# Designing a nanobody against a Gemella peptidase M20 dimerisation domain-containing protein

Target sequence: MHTYLVNIFGKGGHGAEPHEAIDTTVITGEFVRKTAKYKNIEIISVKSGAAFNVISGKAEINLKTDNLEQLKSILASLLIYYGEQTRFEIIDI

Starting nanobody, numbered sequentially along its chain: QLQLVESGGGLVQAGGSMRLSCAASRNDPDELYGWHRQAPGKQRELVAKIVLKYILYADSVKGRFTISRDNTKNTVYLQMNSLKVEDTAVYYCAARDMFVPTRYWGQGTQVTVSS

The predicted pose of the binder on its target:
Amino acid sequence: MHTYLVNIFGKGGHGAEPHEAIDTTVITGEFVRKTAKYKNIEIISVKSGAAFNVISGKAEINLKTDNLEQLKSILASLLIYYGEQTRFEIIDI
Amino acid sequence: QLQLVESGGGLVQAGGSMRLSCAASRNDPDELYGWHRQAPGKQRELVAKIVLKYILYADSVKGRFTISRDNTKNTVYLQMNSLKVEDTAVYYCAARDMFVPTRYWGQGTQVTVSS
Repeated sequence: MHTYLVNIFGKGGHGAEPHEAIDTTVITGEFVRKTAKYKNIEIISVKSGAAFNVISGKAEINLKTDNLEQLKSILASLLIYYGEQTRFEIIDI
Repeated sequence: QLQLVESGGGLVQAGGSMRLSCAASRNDPDELYGWHRQAPGKQRELVAKIVLKYILYADSVKGRFTISRDNTKNTVYLQMNSLKVEDTAVYYCAARDMFVPTRYWGQGTQVTVSS
């Protein structure tokens, strides 16, 4: 089991305009839902939304897994849906 | 730099078929590829995109267009069937990495659907 930091970057709302911005909290919820069925993925912590009334442009997810390629595939399934305004990072910690 | 070269455009009658190709200048296994199109006087719009095994289509082309990738040739295809006059546009190939924000565009290929 390796510990990874997964960063999700969306297009944060400039001046809190939610109409066209992708809230990283929504993407994070989908990520957690997709990973919940895998026993080899353990979510340690989730940080999204820096302040109330602010559309979050970044989410941070600490997780453990033994399958990096599976993790990349899960992120690709989100990227295909949200990818016009988002990107990901995976950092081995 | 990643270079993208589209080919396969031209004139086709409505109801016909056409296949576009996008050749990438280097190997990139984590690249998201997409086809976009722009009709005269309109905004550029997404047609289809592919990353790993995942594919998404615009509603206007679902069931008629198929995106695919040949990993051995670094080439992405768009098979267009049941073409309509409304499909007339310049078609652009685009690429971006899952983890890097840089996006690359091809020069475009014209598709003209005559009635």

All structures and effects on binding are computed estimates, and none has been tested experimentally.

## Trial 1

Problem: What does Y to F at position 54, in the binder's CDR2, do?

Solution: Binding is predicted to stay about the same, so the starting design remains the template for further substitutions. F54 loses tyrosine's hydrogen bonds to target S73 but still lies against the target helix at S73, A76, S77 and I80. The hydroxyl therefore seems to add little.

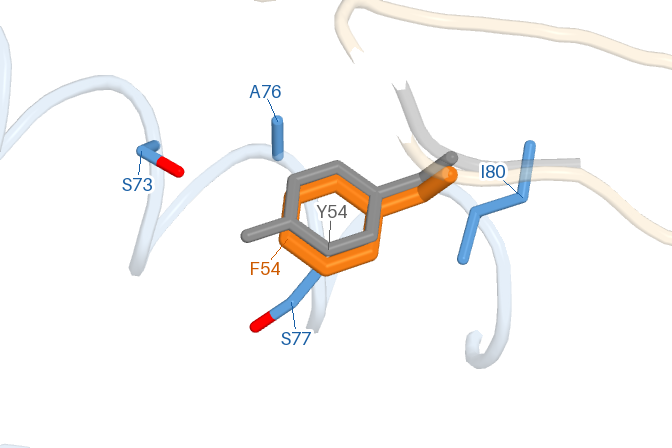
Y to F at position 54, with the old side chain gray, the new one orange and target S73, A76, S77 and I80 blue. Each close-up shows one of several predicted models, with close polar atoms joined by dashes; the description keeps to bonds found in a majority of the models.

## Trial 2

Problem: How does R to S at position 96, in CDR3, affect binding?

Solution: It is predicted to weaken binding and is not kept. Arginine hydrogen-bonds to the backbone of target loop residues G83 and T86, whereas serine, probably too short to reach, makes no lasting contact. A new hydrogen bond from binder H36 to target E84 does not make up the loss.

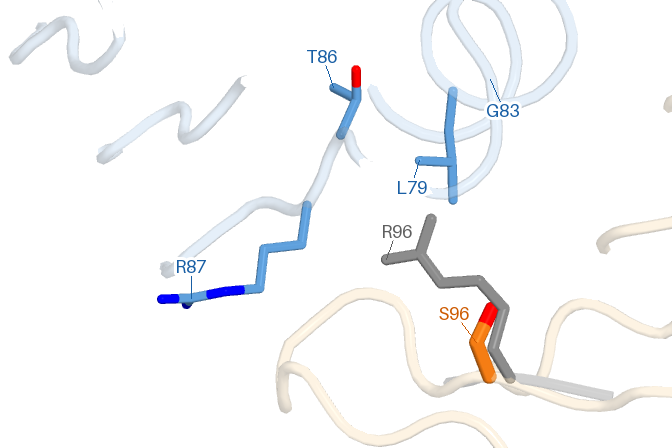
R to S at position 96, with target L79, G83, T86 and R87.

## Trial 3

Problem: What follows from V to W at position 51, in CDR2?

Solution: The variant is predicted to bind far worse, and the template stays. Valine rests on target A76 and I80, but with tryptophan the binder cannot be placed reliably. The bulky indole may not fit so close to the helix.

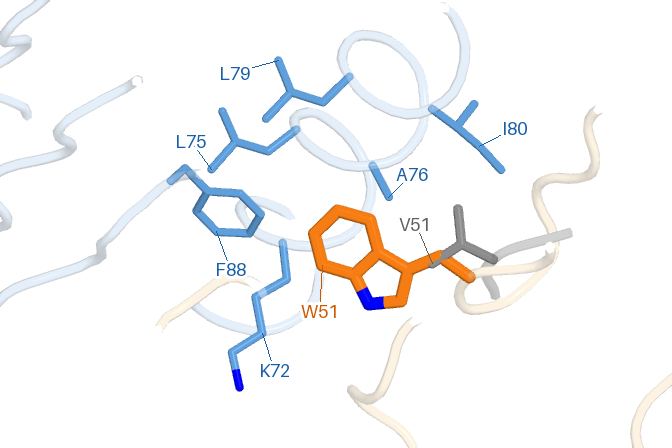
V to W at position 51, with target residues including A76, L79 and I80.

## Trial 4

Problem: What happens with L to Y at position 32, V to L at position 51 and R to H at position 96, one in each CDR?

Solution: Together they are predicted to weaken binding greatly and are discarded. In the template, L32 touches target L79, V51 touches target A76 and I80, and R96 bonds to the target loop's backbone. The variant gives no dependable model of the complex, so contacts cannot show which substitution is responsible.

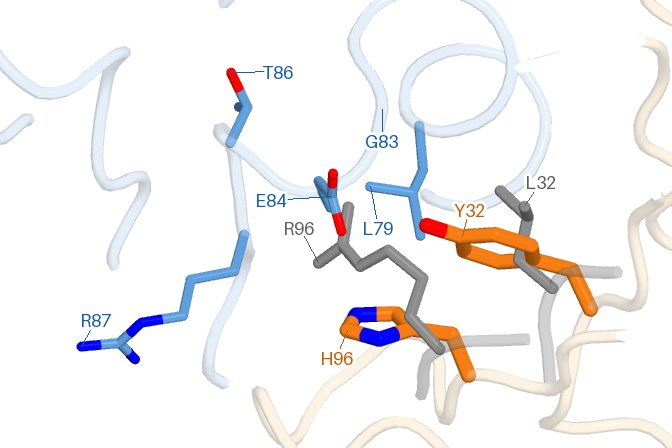
R to H at position 96 and L to Y at position 32, with target L79, G83, E84, T86 and R87.

## Trial 5

Problem: How does CDR2 respond to L to Y at position 52 with Y to H at position 54?

Solution: This design is predicted to bind better and becomes the template. Y52 keeps leucine's contacts with target S73 and A76 and also reaches K72. H54 preserves the hydrogen bonds to target S73 and rests on A76 and S77, with less packing against S73 and I80. The broader ring at 52 may cover the helix better, but neither substitution is tested alone.

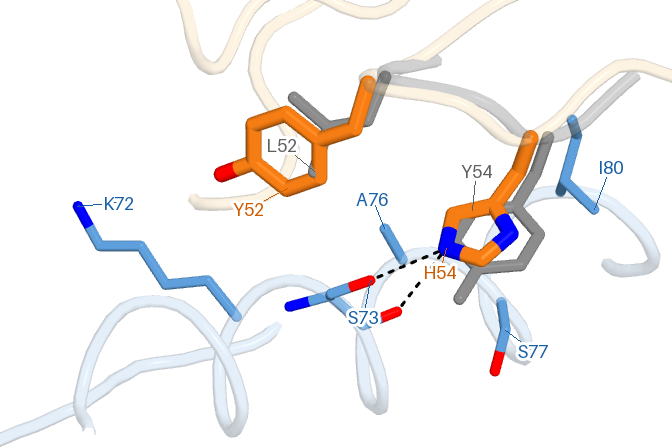
L to Y at position 52 and Y to H at position 54, with target K72, S73, A76, S77 and I80.

## Trial 6

Problem: What comes of Y to D at position 52, R to E at position 96 and F to L at position 99?

Solution: Far weaker binding is predicted, and the template stands. The replaced residues meet the target's helix (Y52), its T86 backbone (R96) and its strand residues F88 and I90 (F99, in CDR3). No reliable complex emerges. Losing aromatic surface and adding negative charge near target E69 and E84 are both plausible causes.

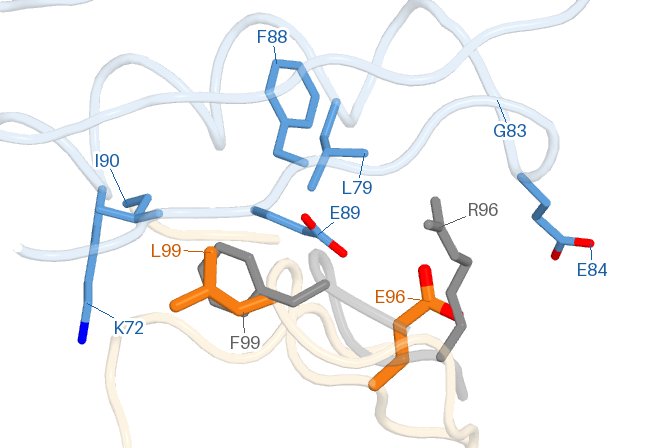
F to L at position 99 and R to E at position 96, with target residues including E84, F88 and I90.

## Trial 7

Problem: What is the effect of D to Q at position 30, in CDR1?

Solution: Predicted binding is essentially unchanged, so D30 stays. Its salt bridge with target K72 becomes a hydrogen bond, while binder Y52 gains a hydrogen bond to target E69 and binder H54 touches target I80. A neutral polar partner for the lysine appears sufficient, perhaps helped by those gains.

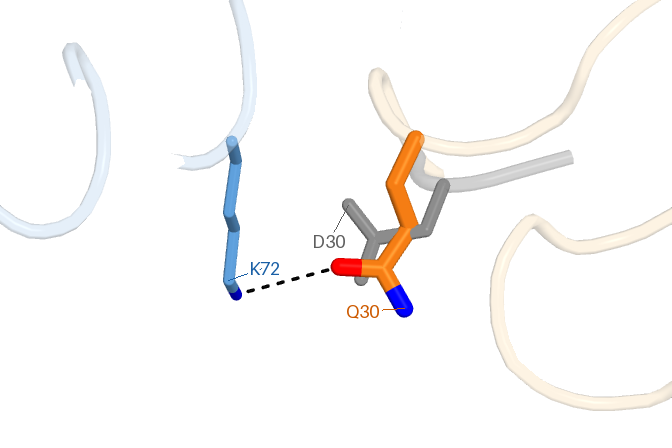
D to Q at position 30, with target K72.

## Trial 8

Problem: How does V to L at position 51 fare alone?

Solution: It is predicted to strengthen binding and enters the template. Valine here touches only target A76, while the longer leucine spans A76 and I80, probably burying more nonpolar surface. Elsewhere, binder M98 and F99 gain contact with target K72, although M98 loses its backbone hydrogen bond to target F88 and binder L56 leaves target Y81.

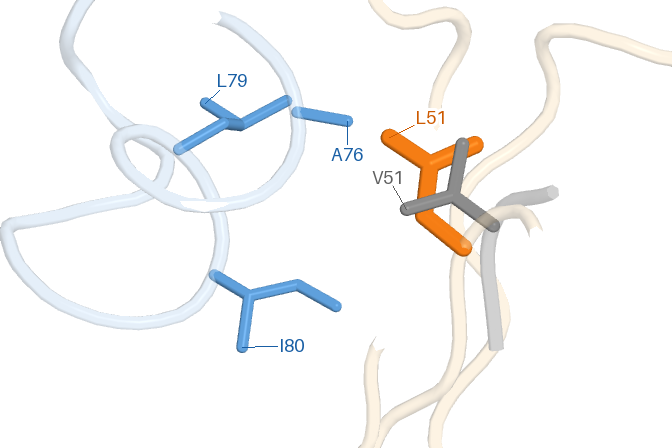
V to L at position 51, with target A76, L79 and I80.

## Trial 9

Problem: What results from D to Q at position 30 with L to Y at position 32, both in CDR1?

Solution: The variant is predicted to bind far worse and is dropped. Neither new residue holds a contact, so the salt bridge to target K72 and leucine's packing on target L79, I80 and E84 disappear. Binder M98 and F99 also lose helix contacts, despite some gains in CDR2. Since Q30 changes little in trial 7, Y32 is the likelier cause.

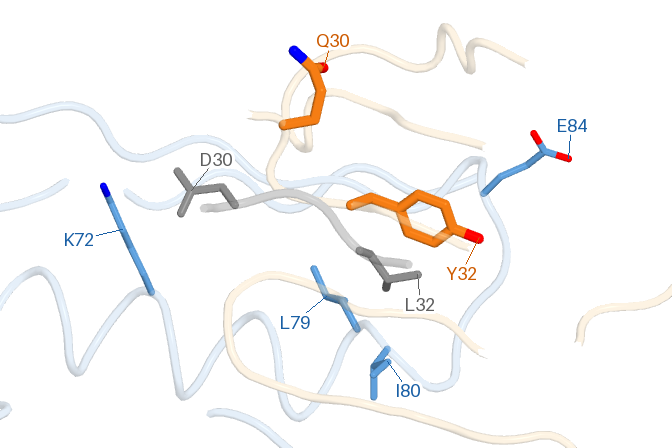
D to Q at position 30 and L to Y at position 32, with target K72, L79, I80 and E84.

## Trial 10

Problem: What do P to K at position 29, K to G at position 53 and L to G at position 56 do together?

Solution: They are predicted to strengthen binding, and all three join the template. In CDR1, K29 forms a salt bridge with target E69, where proline has no stable contact. In CDR2, G53 gives up a marginal contact with target S73, and G56 only grazes target I80, which leucine rests against. Binder R96 and M98 lose contacts with target T86 and L79, respectively. The new charge pair may outweigh these losses, but its contribution is not isolated.

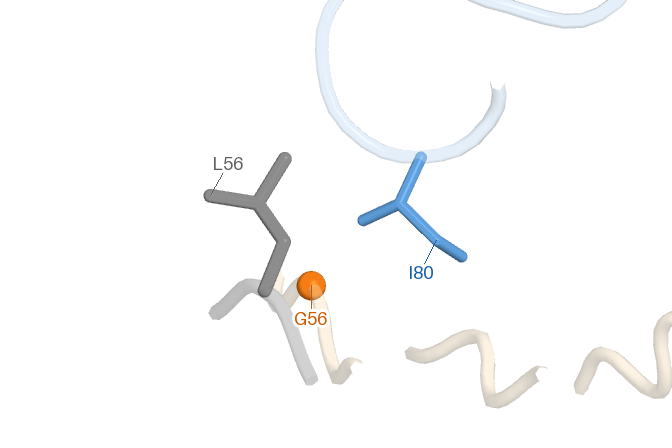
L to G at position 56, with target I80.

## Trial 11

Problem: What does Y to T at position 52 do?

Solution: It is predicted to weaken binding sharply, so Y52 stays. Tyrosine lies across target K72, S73 and A76, whereas threonine just brushes A76. The small branched side chain apparently cannot replace the ring's surface, even though binder L51 gains contact with target L79.

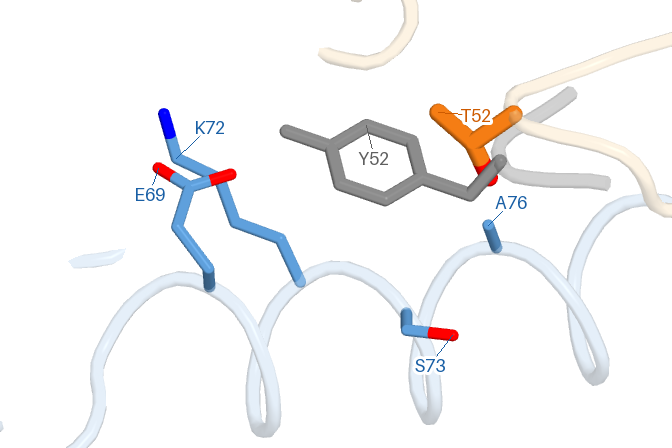
Y to T at position 52, with target E69, K72, S73 and A76.

## Trial 12

Problem: How does G to W at position 56 affect the design?

Solution: It is predicted to bind about as well as the template, which keeps glycine. Both residues only skim target I80, suggesting that this position sits at the rim, where extra bulk finds little to engage.

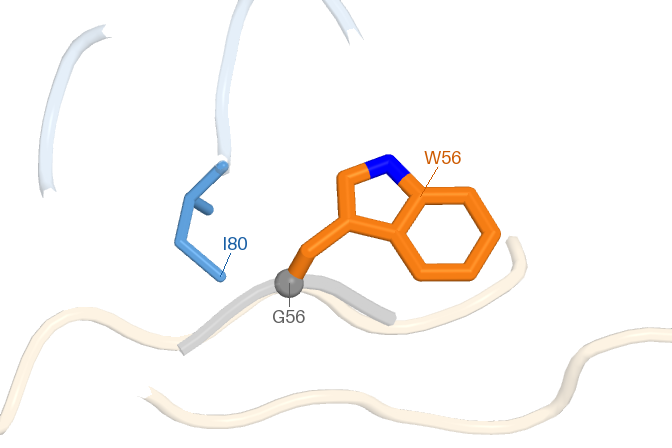
G to W at position 56, with target I80.

## Trial 13

Problem: What follows from Y to D at position 52 with H to Y at position 54?

Solution: The design is predicted to bind far worse and is set aside. D52 loses target K72 and scarcely meets S73 and A76. Y54 retains most of histidine's contacts, apart from the bond to the target S73 backbone. New contacts by binder L51, R96 and M98 do not compensate. Trial 11 points to the missing ring at 52, though Y54 may contribute.

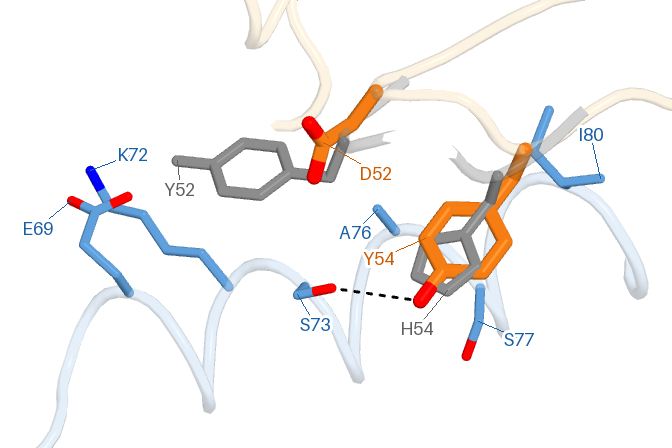
Y to D at position 52 and H to Y at position 54, with target residues including K72, S73, A76 and S77.

## Trial 14

Problem: What happens with K to V at position 49, F to D at position 99 and R to Y at position 103?

Solution: A large loss of binding is predicted, and none is kept. In CDR2, V49 still touches target I80 but cannot hydrogen-bond to its backbone as lysine does. In CDR3, D99 abandons target K72, F88 and I90 and sits against the like-charged E89, while Y103 replaces a salt bridge to target E84 with a hydrogen bond and packing. Elsewhere, CDR2 loses helix contacts as CDR3 gains backbone bonds. Repulsion and lost nonpolar contact probably matter, but the substitutions cannot be separated.

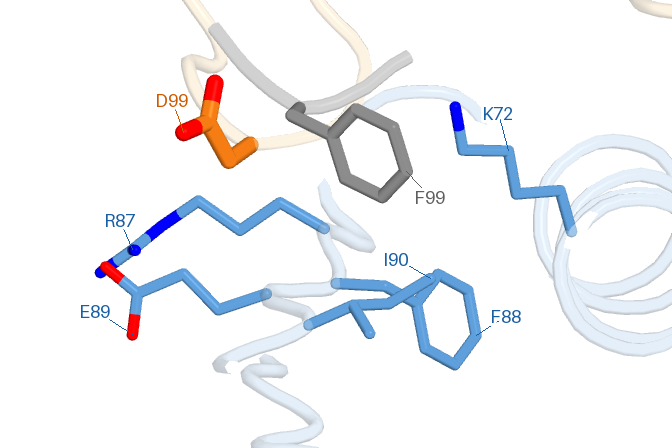
F to D at position 99, with target K72, R87, F88, E89 and I90.

## Trial 15

Problem: What is the effect of Y to W at position 52?

Solution: Tryptophan is predicted to weaken binding, so the template keeps tyrosine. W52 retains target K72, S73 and A76 and adds E69. These contacts do not explain the result, and touching more residues evidently need not mean fitting better.

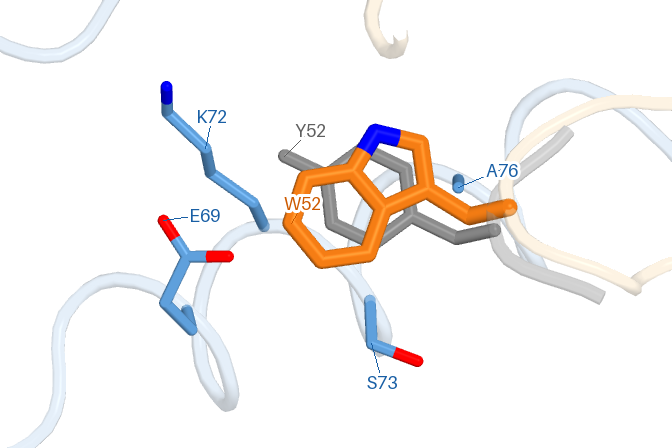
Y to W at position 52, with target E69, K72, S73 and A76.

## Trial 16

Problem: What comes of L to R at position 51, Y to F at position 52 and R to Y at position 96?

Solution: The combination is predicted to bind far worse and is rejected. In the template, L51 and Y52 cover the target helix, and R96 lies against target E84 and bonds to its backbone. The variant's placement is too uncertain to give contacts. Putting a charge against nonpolar target A76 and I80 is one possible cause.

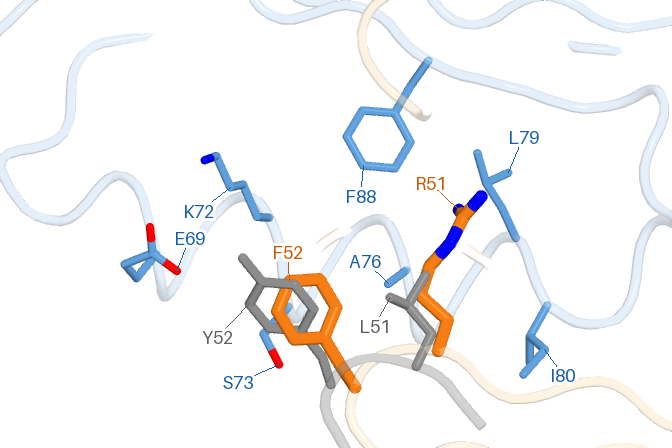
L to R at position 51 and Y to F at position 52, with target residues including K72, S73, A76 and I80.

## Trial 17

Problem: How does Y to W at position 52 fare with M to E at position 98, in CDR3?

Solution: The pair is predicted to weaken binding severely, leaving the template unchanged. Y52 and M98 both rest on the target helix, the methionine against K72, L75 and A76, and the variant has no trustworthy binding arrangement. W52 alone costs less in trial 15, so E98 probably adds harm by bringing charge to a largely nonpolar patch.

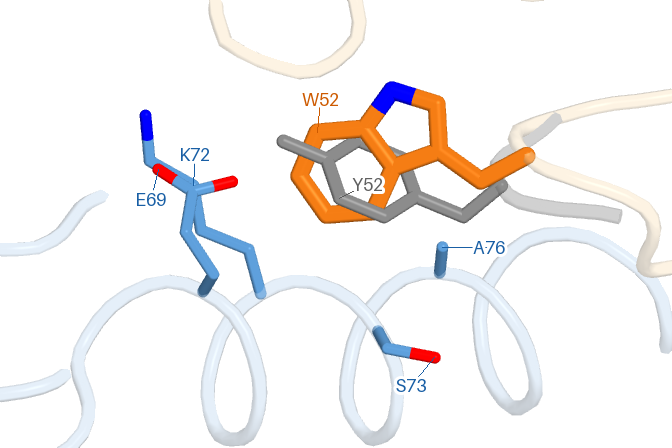
Y to W at position 52, with target E69, K72, S73 and A76.

## Trial 18

Problem: What results from L to Y at position 32 with R to Q at position 96?

Solution: This design is predicted to bind far worse and is not adopted. Y32 keeps leucine's contact with target I80 but loses L79, and Q96 loses arginine's hold on target E84. Either could hurt, consistent with trials 2 and 9.

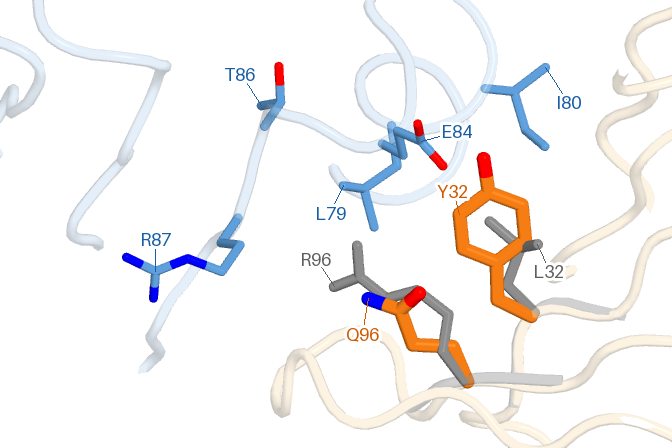
L to Y at position 32 and R to Q at position 96, with target L79, I80, E84, T86 and R87.

## Trial 19

Problem: What do Y to H at position 52, M to D at position 98 and R to Y at position 103 do together?

Solution: They are predicted to weaken binding greatly, and the template is retained. Binder Y52 and M98 supply helix packing, and R103 a salt bridge to target E84. Without them, the complex cannot be modeled with confidence. A smaller ring, a buried charge or the lost ion pair could each contribute.

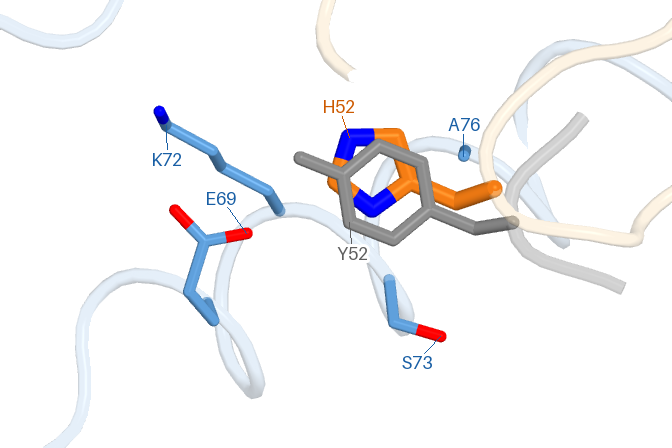
Y to H at position 52, with target E69, K72, S73 and A76.

## The resulting design

The best design carries the substitutions from trials 5, 8 and 10 and is predicted to bind far better than the starting nanobody, with a confidently modeled interface.

Final sequence: QLQLVESGGGLVQAGGSMRLSCAASRNDKDELYGWHRQAPGKQRELVAKILYGHIGYADSVKGRFTISRDNTKNTVYLQMNSLKVEDTAVYYCAARDMFVPTRYWGQGTQVTVSS

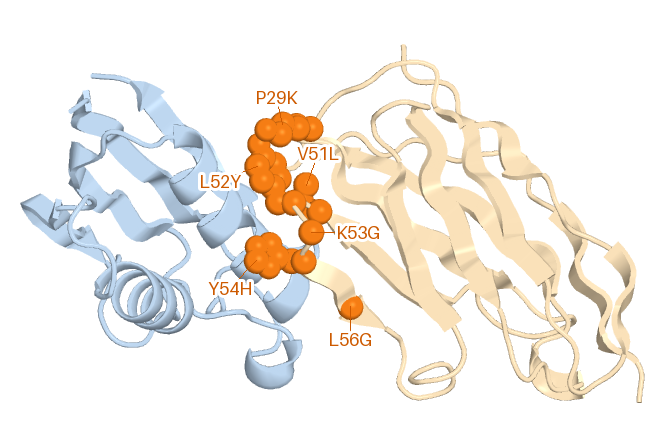
The final complex, with the target pale blue, the binder pale orange and side chains that differ from the start as orange spheres.

## What this target wants from a binder

Along the target helix, the predictions favor well-sized nonpolar and aromatic side chains. The clearest cases are leucine at binder position 51, against target A76 and I80, and tyrosine at 52, across target K72, S73 and A76. Combined substitutions also suggest keeping binder L32 and M98 on the helix and F99 on the neighboring strand. The best design has histidine at 54, although hydrogen bonding there appears dispensable in the starting design.

Around this core, the predictions favor arginine at binder position 96, reaching the target loop's backbone. Less direct evidence supports binder K29 opposite target E69, R103 opposite target E84 and K49 at the backbone of target I80. Binder position 30 tolerates glutamine, and 56 takes glycine or tryptophan.

The predictions argue against tryptophan at 51, threonine or tryptophan at 52 and serine at 96. With less certainty about individual causes, they also disfavor tyrosine at 32 and acidic residues at 52, 96, 98 and 99.